# Minibinder design against a NUMOD4 motif-containing HNH endonuclease

A phenylalanine sits on a strand at this site of the NUMOD4 motif-containing HNH endonuclease from Jeotgalibaca porci, among arginines, lysines and smaller nonpolar side chains. Every structure and outcome described here was computed, and none comes from an assay.

Target sequence, possibly a single domain of the protein: MYFSTEKEVWKDIEGYEGLYMVSSDGEVKRMERKVYPPNGGVGIMKERILKGNANTSGYYRVFLSKDSKVKTKYIHRLVAKHFINNNNNYKEINHINGIKEDNRVENLEWVTREENVRHALINNLSDAVLTTDEVDEILSRSEVRAKDFAKKFEVSESTIFSIRSGRTWSSYTGIK

Starting 71-residue minibinder: MLFEFLRRLRGLSRSERRRGLRRLVSQLDVDGDEDAEALVDFGMTAIEDPNSAKYEEFFEVVFAAMYDALR

This is the structural model for those sequences.
């Protein structure tokens, strides 16, 4: 288990200043706001951490409302856009550990589409070549860095992370 | 009115609920068909449990979109 000593940082979402914020830990919140229902009263919508939901590909999204317009925003894109420099104008974002709900800034990187496709292909091939003995070793030696197992077994780090999290091999490991 | 509408949808079949949510979302200013369907999908999950945080989140998104436009 990794413990971060860095405090969570919050930033206004571009275009939604004062309305919505995104954090370095992958949280999105709606700020408190007044609403004006037709009956002439004034209501208060209290601050809320947004849960959203995942699309069919597993990417989590939230729905932001401004000036009566609703837009869908993907959490990993919000985090990367606000916390990770993109000087090369890369178009896609990779989850380094392969866990799409893990939108902490340290788990995200801007990549080209070619790199993203290559990572997906390597992950598929890596899963296909591992034995149950190798999967058992990966799970029993949680102190070994994913980078070191990736090198040892000639697979991607994402493959190690996905086994440890139960995203893959779960029918054998029983995880999640 | 919104609360009662969502409550009635919950009592309908899954296909009827989705159709009702599409009708509701079509009245909102949502940018593009993909975003509209995404909001419908969120609503389908959210209205299953009216005591959930997801229900409150969905309700508040729709409420803001409807009543900010009535200003």
């Amino acid at each position: 288990m990794y413990f971060s000593t860095e405090k969570e940082v919050w930033k206004d979402i571009e275009g939604y200043e004062g309305l919505y914020m995104v954090s370095s830990d992958g949280e999105v919140k709606r700020m408190e706001r007044k609403v004006y229902p037709p009956n002439g009263g004034v209501g208060i919508m209290k601050e809320r951490i947004l849960k959203g939901n995942a699309n069919t590909s597993g990417y989590y999204r939230v729905f932001l409302s401004k000036d009566s317009k609703v837009k869908t925003k993907y959490i990993h894109r919000l985090v990367a856009k606000h916390f990770i420099n993109n000087n090369n104008n890369y178009k896609e974002i990779n989850h380094i550990n392969g866990i799409k709900e893990d939108n902490r800034v340290e788990n995200l990187e801007w990549v080209t589409r070619e790199e993203n496709v290559r990572h997906a292909l390597i992950n598929n091939l890596s899963d296909a070549v591992l034995t149950t003995d190798e999967v058992d070793e990966i799970l029993s030696r949680s102190e070994v860095r994913a980078k070191d197992f990736a090198k040892k077994f000639e697979v991607s780090e994402s493959t190690i992370f996905s086994i440890r999290s139960g995203r893959t091999w779960s029918s054998y490991t029983g995880i999640k | 009115m919104l609360f009662e509408f969502l409550r009635r949808l919950r009592g309908l079949s899954r296909s009827e609920r989705r159709r009702g949510l599409r009708r509701l979302v079509s009245q909102l200013d949502v940018d593009g068909d993909e975003d509209a369907e995404a909001l419908v999908d969120f609503g389908m999950t959210a209205i299953e449990d009216p005591n959930s945080a997801k229900y409150e989140e969905f309700f508040e998104v729709v409420f803001a979109a409807m009543y900010d436009a009535l200003r």

The binder met the target mainly through helices 3 and 4, both of which touched that phenylalanine, target F63. A script chose the substitutions, making each candidate from the running best.

## 1. A53E/F63S/A65P/D68E

In helix 4, binder A53 grazed target R48, binder F63 packed on target V35, and A65 lay near target S65, S68 and V70. Binder D68 paired with target R33 and hydrogen-bonded to target S68.

The variant was predicted to bind more strongly, and it became the running best. E53 formed a salt bridge with target K51, while S63 and E68 had no steady contacts and P65 only brushed target S68. The new charge pair may have helped, but no substitution was tested alone.

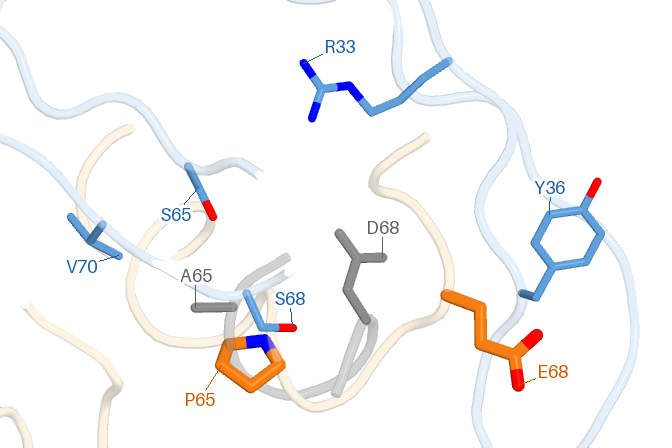
D68E and A65P with target R33, Y36, S65, S68 and V70, showing old side chains in gray, new ones in orange and target residues in blue. Each close-up shows one of several predicted models, with close polar atoms joined by dashes; the text goes by what most predictions agree on, which may be fewer bonds.

## 2. F42M/V61T

Binder F42, in helix 3, lay against target G52, N53 and F63, and V61, in helix 4, against target F63 and V70.

Next to the running best, this variant was predicted to bind much worse. Both new residues kept only target F63. Replacing a flat ring with a flexible chain, and a methyl with a hydroxyl, plausibly weakened the nonpolar packing.

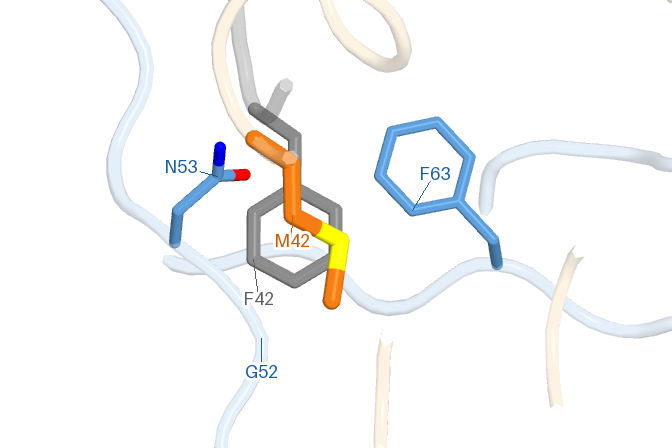
F42M with target G52, N53 and F63.

## 3. A64L

Binder A64, in helix 4, scarcely reached target S65.

The binder with A64L was expected to bind more avidly, and it was carried forward. Leucine packed on target R33, M45 and S65, apparently filling space that alanine left empty. The E53 salt bridge to target K51 disappeared, so the gain did not seem to need it.

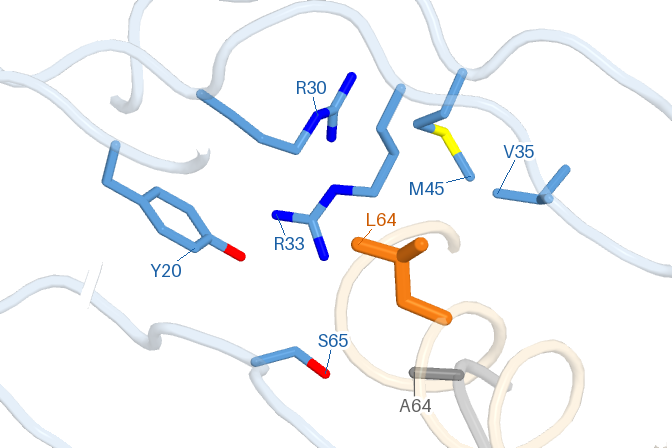
A64L with target Y20, R30, R33, V35, M45 and S65.

## 4. D41Q/F42L

In helix 3, binder D41 formed a salt bridge with target R61, and F42 covered target G52, N53 and F63.

In the model, this pair seemed highly unfavorable to binding. No reliable placement of the binder emerged, leaving no contacts to read. Loss of the charge, the ring or both could have been responsible.

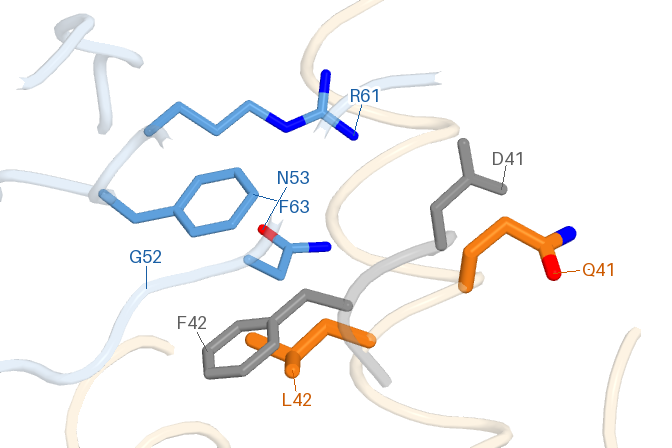
F42L and D41Q with target G52, N53, R61 and F63.

## 5. E56Q

Binder E56, in helix 4, was salt-bridged to target R48.

The E56Q variant was predicted to bind about as strongly, and the running best stayed unchanged. Glutamine lost the charge pair but packed on the same arginine, suggesting that this exposed salt bridge contributed little.

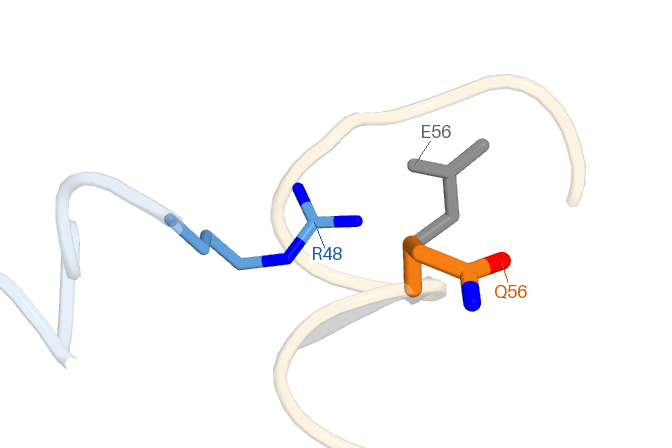
E56Q with target R48.

## 6. L64V/A69Y

In helix 4, binder L64 rested on target R33, M45 and S65, while A69 made a backbone hydrogen bond to target S68.

The variant was predicted to bind far worse than the running best. V64 only grazed target S65, Y69 only grazed target Y36, and binder Y67 came off target P38. Valine was probably too short to replace leucine, though the bulky tyrosine may also have displaced the end of the helix.

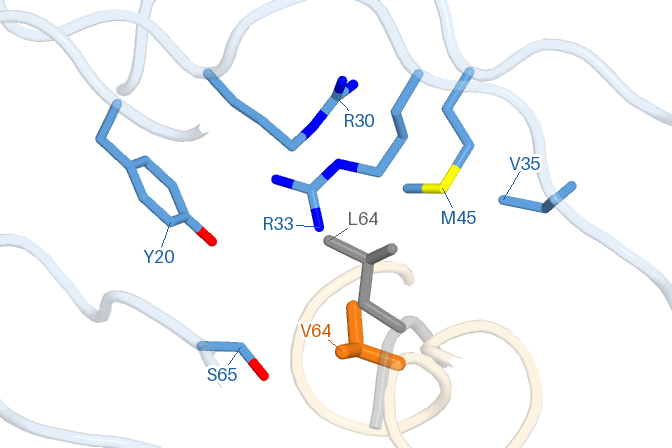
L64V with target Y20, R30, R33, V35, M45 and S65.

## 7. Y67W/L70M

Near the end of helix 4, binder Y67 packed on target V35, P37, P38 and M45, and L70 on target P38.

This binder was expected to hold the target more avidly, and it became the running best. W67 kept the tyrosine's partners and added packing and a backbone hydrogen bond with target Y36, which M70 also touched. A broader ring may suit this proline-rich loop, although the methionine's share was not separated.

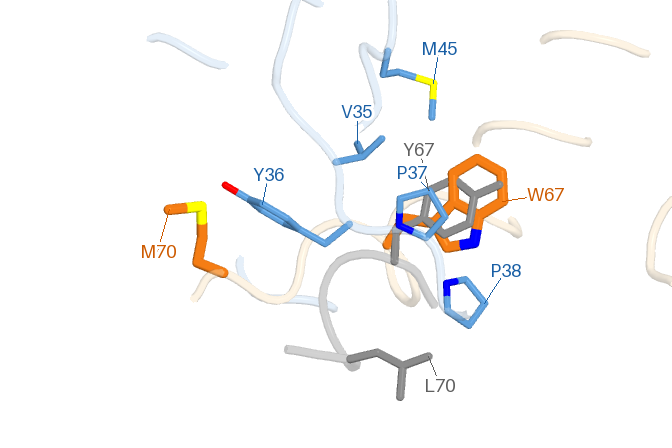
Y67W and L70M with target V35, Y36, P37, P38 and M45.

## 8. E60G

Binder E60, in helix 4, formed salt bridges with target R30 and R48 and packed on target M45.

E60G appeared unfavorable to predicted binding. Glycine hardly touched target R30 and M45, and farther away binder D41 lost its salt bridge to target R61. Removing the side chain probably left a gap, and glycine also tends to destabilize helices.

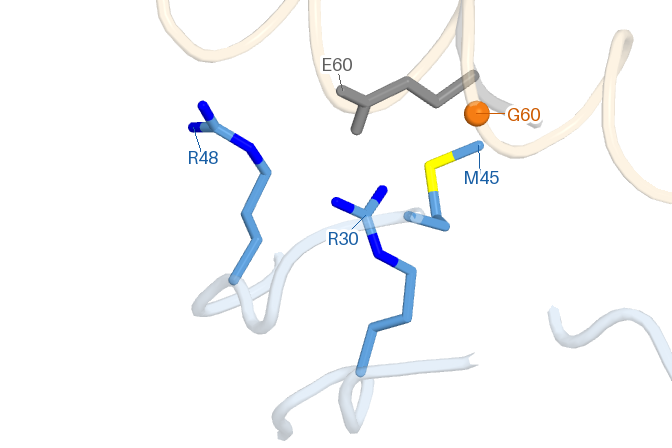
E60G with target R30, M45 and R48.

## 9. V30L/L39E

Binder V30, in a loop, brushed target V70, and L39, in helix 3, packed on target F63.

The variant was predicted to bind much less strongly. The model could not settle on a complex. Putting a carboxylate against an aromatic face is a likely cause, but V30L was not tested separately.

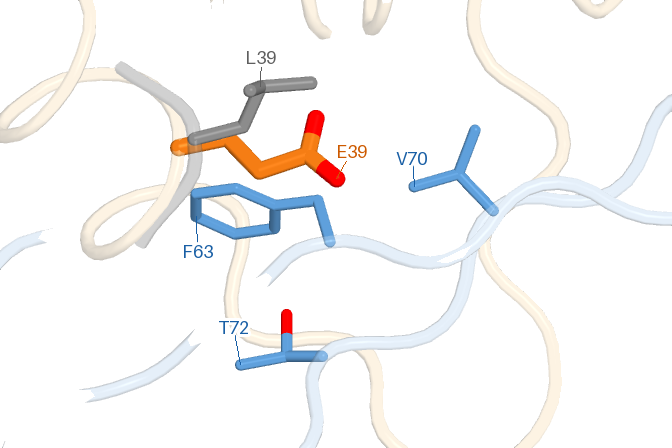
L39E with target F63, V70 and T72.

## 10. D35Q/A69L

Binder D35, in helix 3, hydrogen-bonded to both the backbone and side chain of target T72. Binder A69 lightly touched target Y36 and S68.

Compared with the running best, predicted binding was far worse. Q35 kept the backbone bond but lost the other. L69 packed on target S68, while binder W67 lost its bond to target Y36 and its packing on target M45. As with A69Y, a larger residue here may have shifted the helix end, though D35Q could also have contributed.

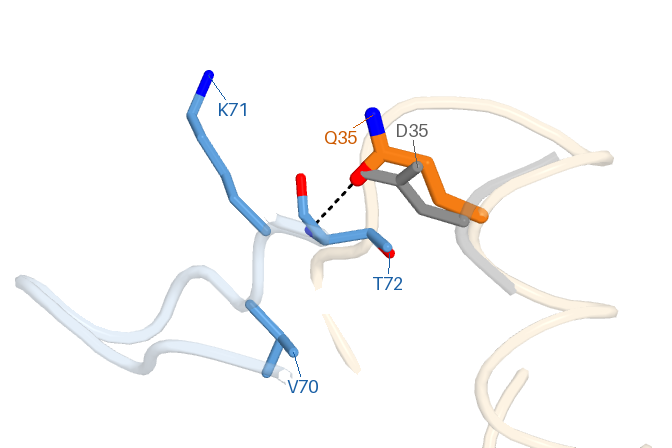
D35Q with target V70, K71 and T72.

## 11. D29F/V30E/D35N/E57D

In the loop, binder D29 packed on target K69 and paired backbones with target V70, which binder V30 grazed. Binder D35 bonded to target T72. Binder E57, in helix 4, packed on target R48, L50 and K51 and hydrogen-bonded to the backbone of K51 and G52.

This binder was expected to bind far less avidly, and it had no dependable modelled pose. Aspartate may be too short to reach the backbone groups that E57 held, but any of these substitutions could have mattered.

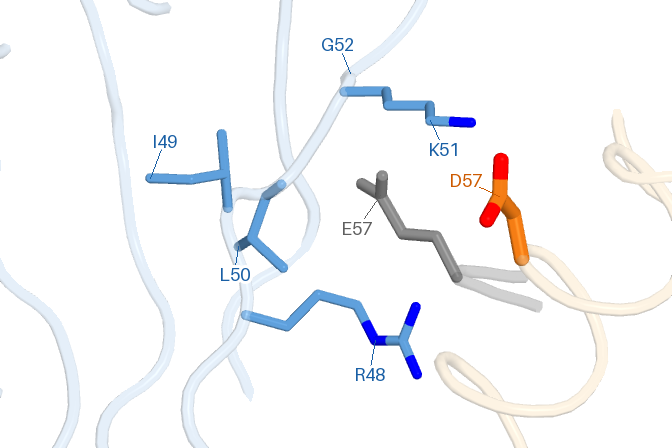
E57D with target R48, I49, L50, K51 and G52.

## 12. D29E/D31N/A38L/L39M

In the loop, binder D29 contacted target K69 and V70, and D31 skimmed target V70 and K71. In helix 3, A38 packed on target R61 and F63, and L39 on target F63.

The set seemed strongly unfavorable to binding in the model. E29 and M39 kept their predecessors' contacts, and N31 gained a backbone bond to target V70. However, L38 lost target F63, D41 lost target R61, and F42 lost target G52. The larger residue at 38 may have pushed helix 3 away.

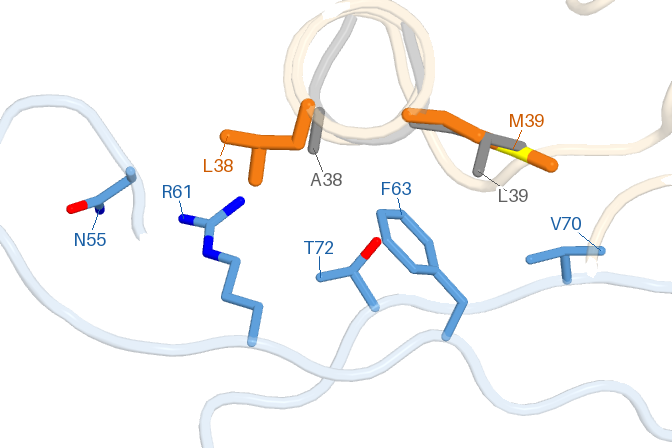
A38L and L39M with target N55, R61, F63, V70 and T72.

## 13. F3E

Binder F3, in helix 1, had no lasting contact with the target.

The F3E variant was predicted to bind less strongly. E3 made no steady contact either, so the interface did not explain the result. The phenylalanine may have supported the binder's own fold.

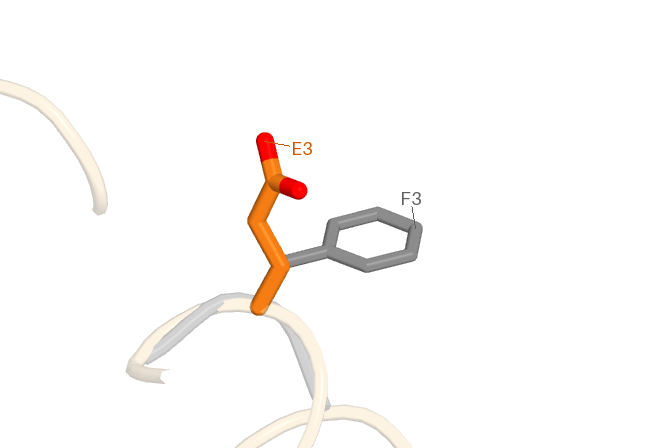
F3E, with no target residue near enough to draw.

## 14. E60G/V61I

In helix 4, binder E60 engaged target R30, R48 and M45, and V61 packed on target F63.

Next to the running best, the variant was predicted to bind worse. I61 still packed on target F63, and the contact losses matched those of E60G alone. The glycine probably accounted for the decline, with no evident rescue by isoleucine.

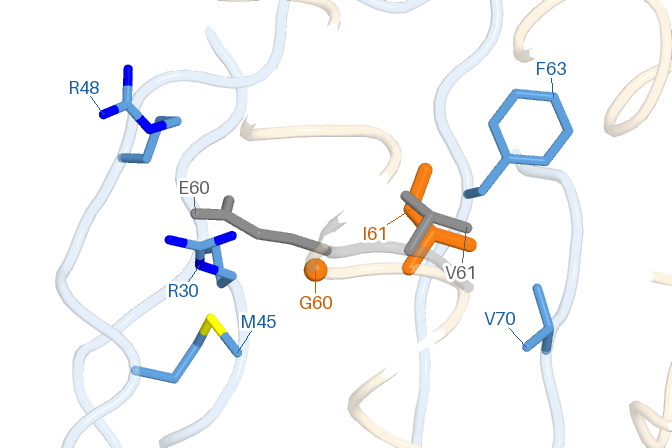
E60G and V61I with target R30, M45, R48, F63 and V70.

## 15. L12E/E60W

Binder L12 lay in a loop without steady target contact. Binder E60 paired with target R30 and R48 and rested on target M45.

The binder with L12E/E60W was expected to bind more avidly, and it became the running best. E12 stayed off the target. W60 gave up the salt bridges and packed on target V35 and M45, while binder E56 picked up target R30. Together with E60G, this suggested that filling the space at 60 mattered more than charge, although L12E may have contributed.

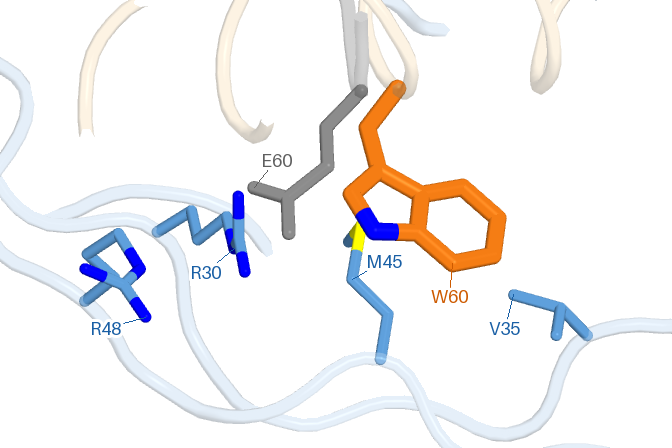
E60W with target R30, V35, M45 and R48.

## 16. L28R/E56D

Binder L28, in a loop, just reached target V70. Binder E56 formed salt bridges with target R30 and R48.

These substitutions seemed unfavorable to predicted binding. D56 kept both salt bridges, R28 had no steady contact, and binder E53 stopped packing on target K51. These small shifts did not clearly explain the decline. An arginine beside a lysine-rich target strand, or aspartate's weaker preference for helices, may have played a part.

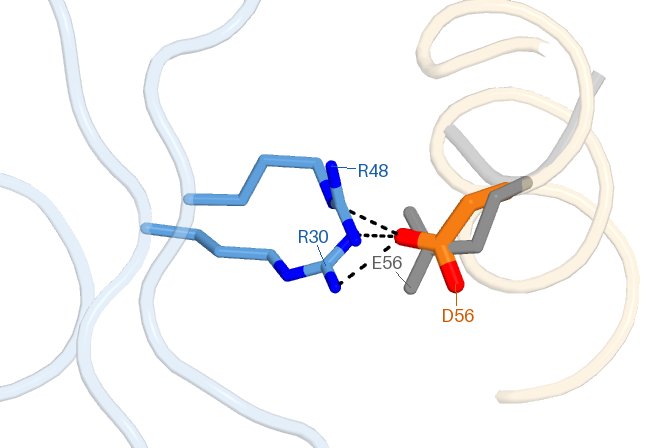
E56D with target R30 and R48.

## The final design and what the target favors

The best design overall was candidate 15: MLFEFLRRLRGESRSERRRGLRRLVSQLDVDGDEDAEALVDFGMTAIEDPNSEKYEEFFWVVSLPMWEAMR

It carried L12E/A53E/E60W/F63S/A64L/A65P/Y67W/D68E/L70M. Its modelled interface was confident, and it was predicted to bind far better than the starting design.

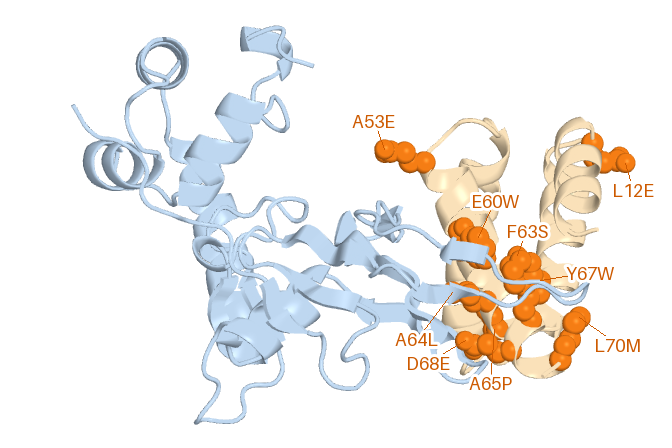
The final complex, with the target in pale blue, the binder in pale orange and side chains that differ from the start as orange spheres.

The predictions favored large nonpolar side chains along helix 4: binder W60 and L64 against target V35 and M45, and W67 against target V35, P37 and P38. Leucine at 64 had the clearest support, having been introduced alone. Around target F63, they favored keeping a small A38, nonpolar L39 and V61, and aromatic F42.

The favored design also retained polar anchors: binder D29 against the backbone of target V70, D35 at target T72, D41 at target R61, and E57 at the backbone of target K51 and G52. These changed only in combinations, so their individual worth remained uncertain. Charge at binder 56 and 60 appeared negotiable.

The predictions argued against glycine at binder 60 and glutamate at 3. Less directly, they disfavored bulk at 38 or 69, a short side chain at 64, polar residues facing target F63, and loss of the ring at 42.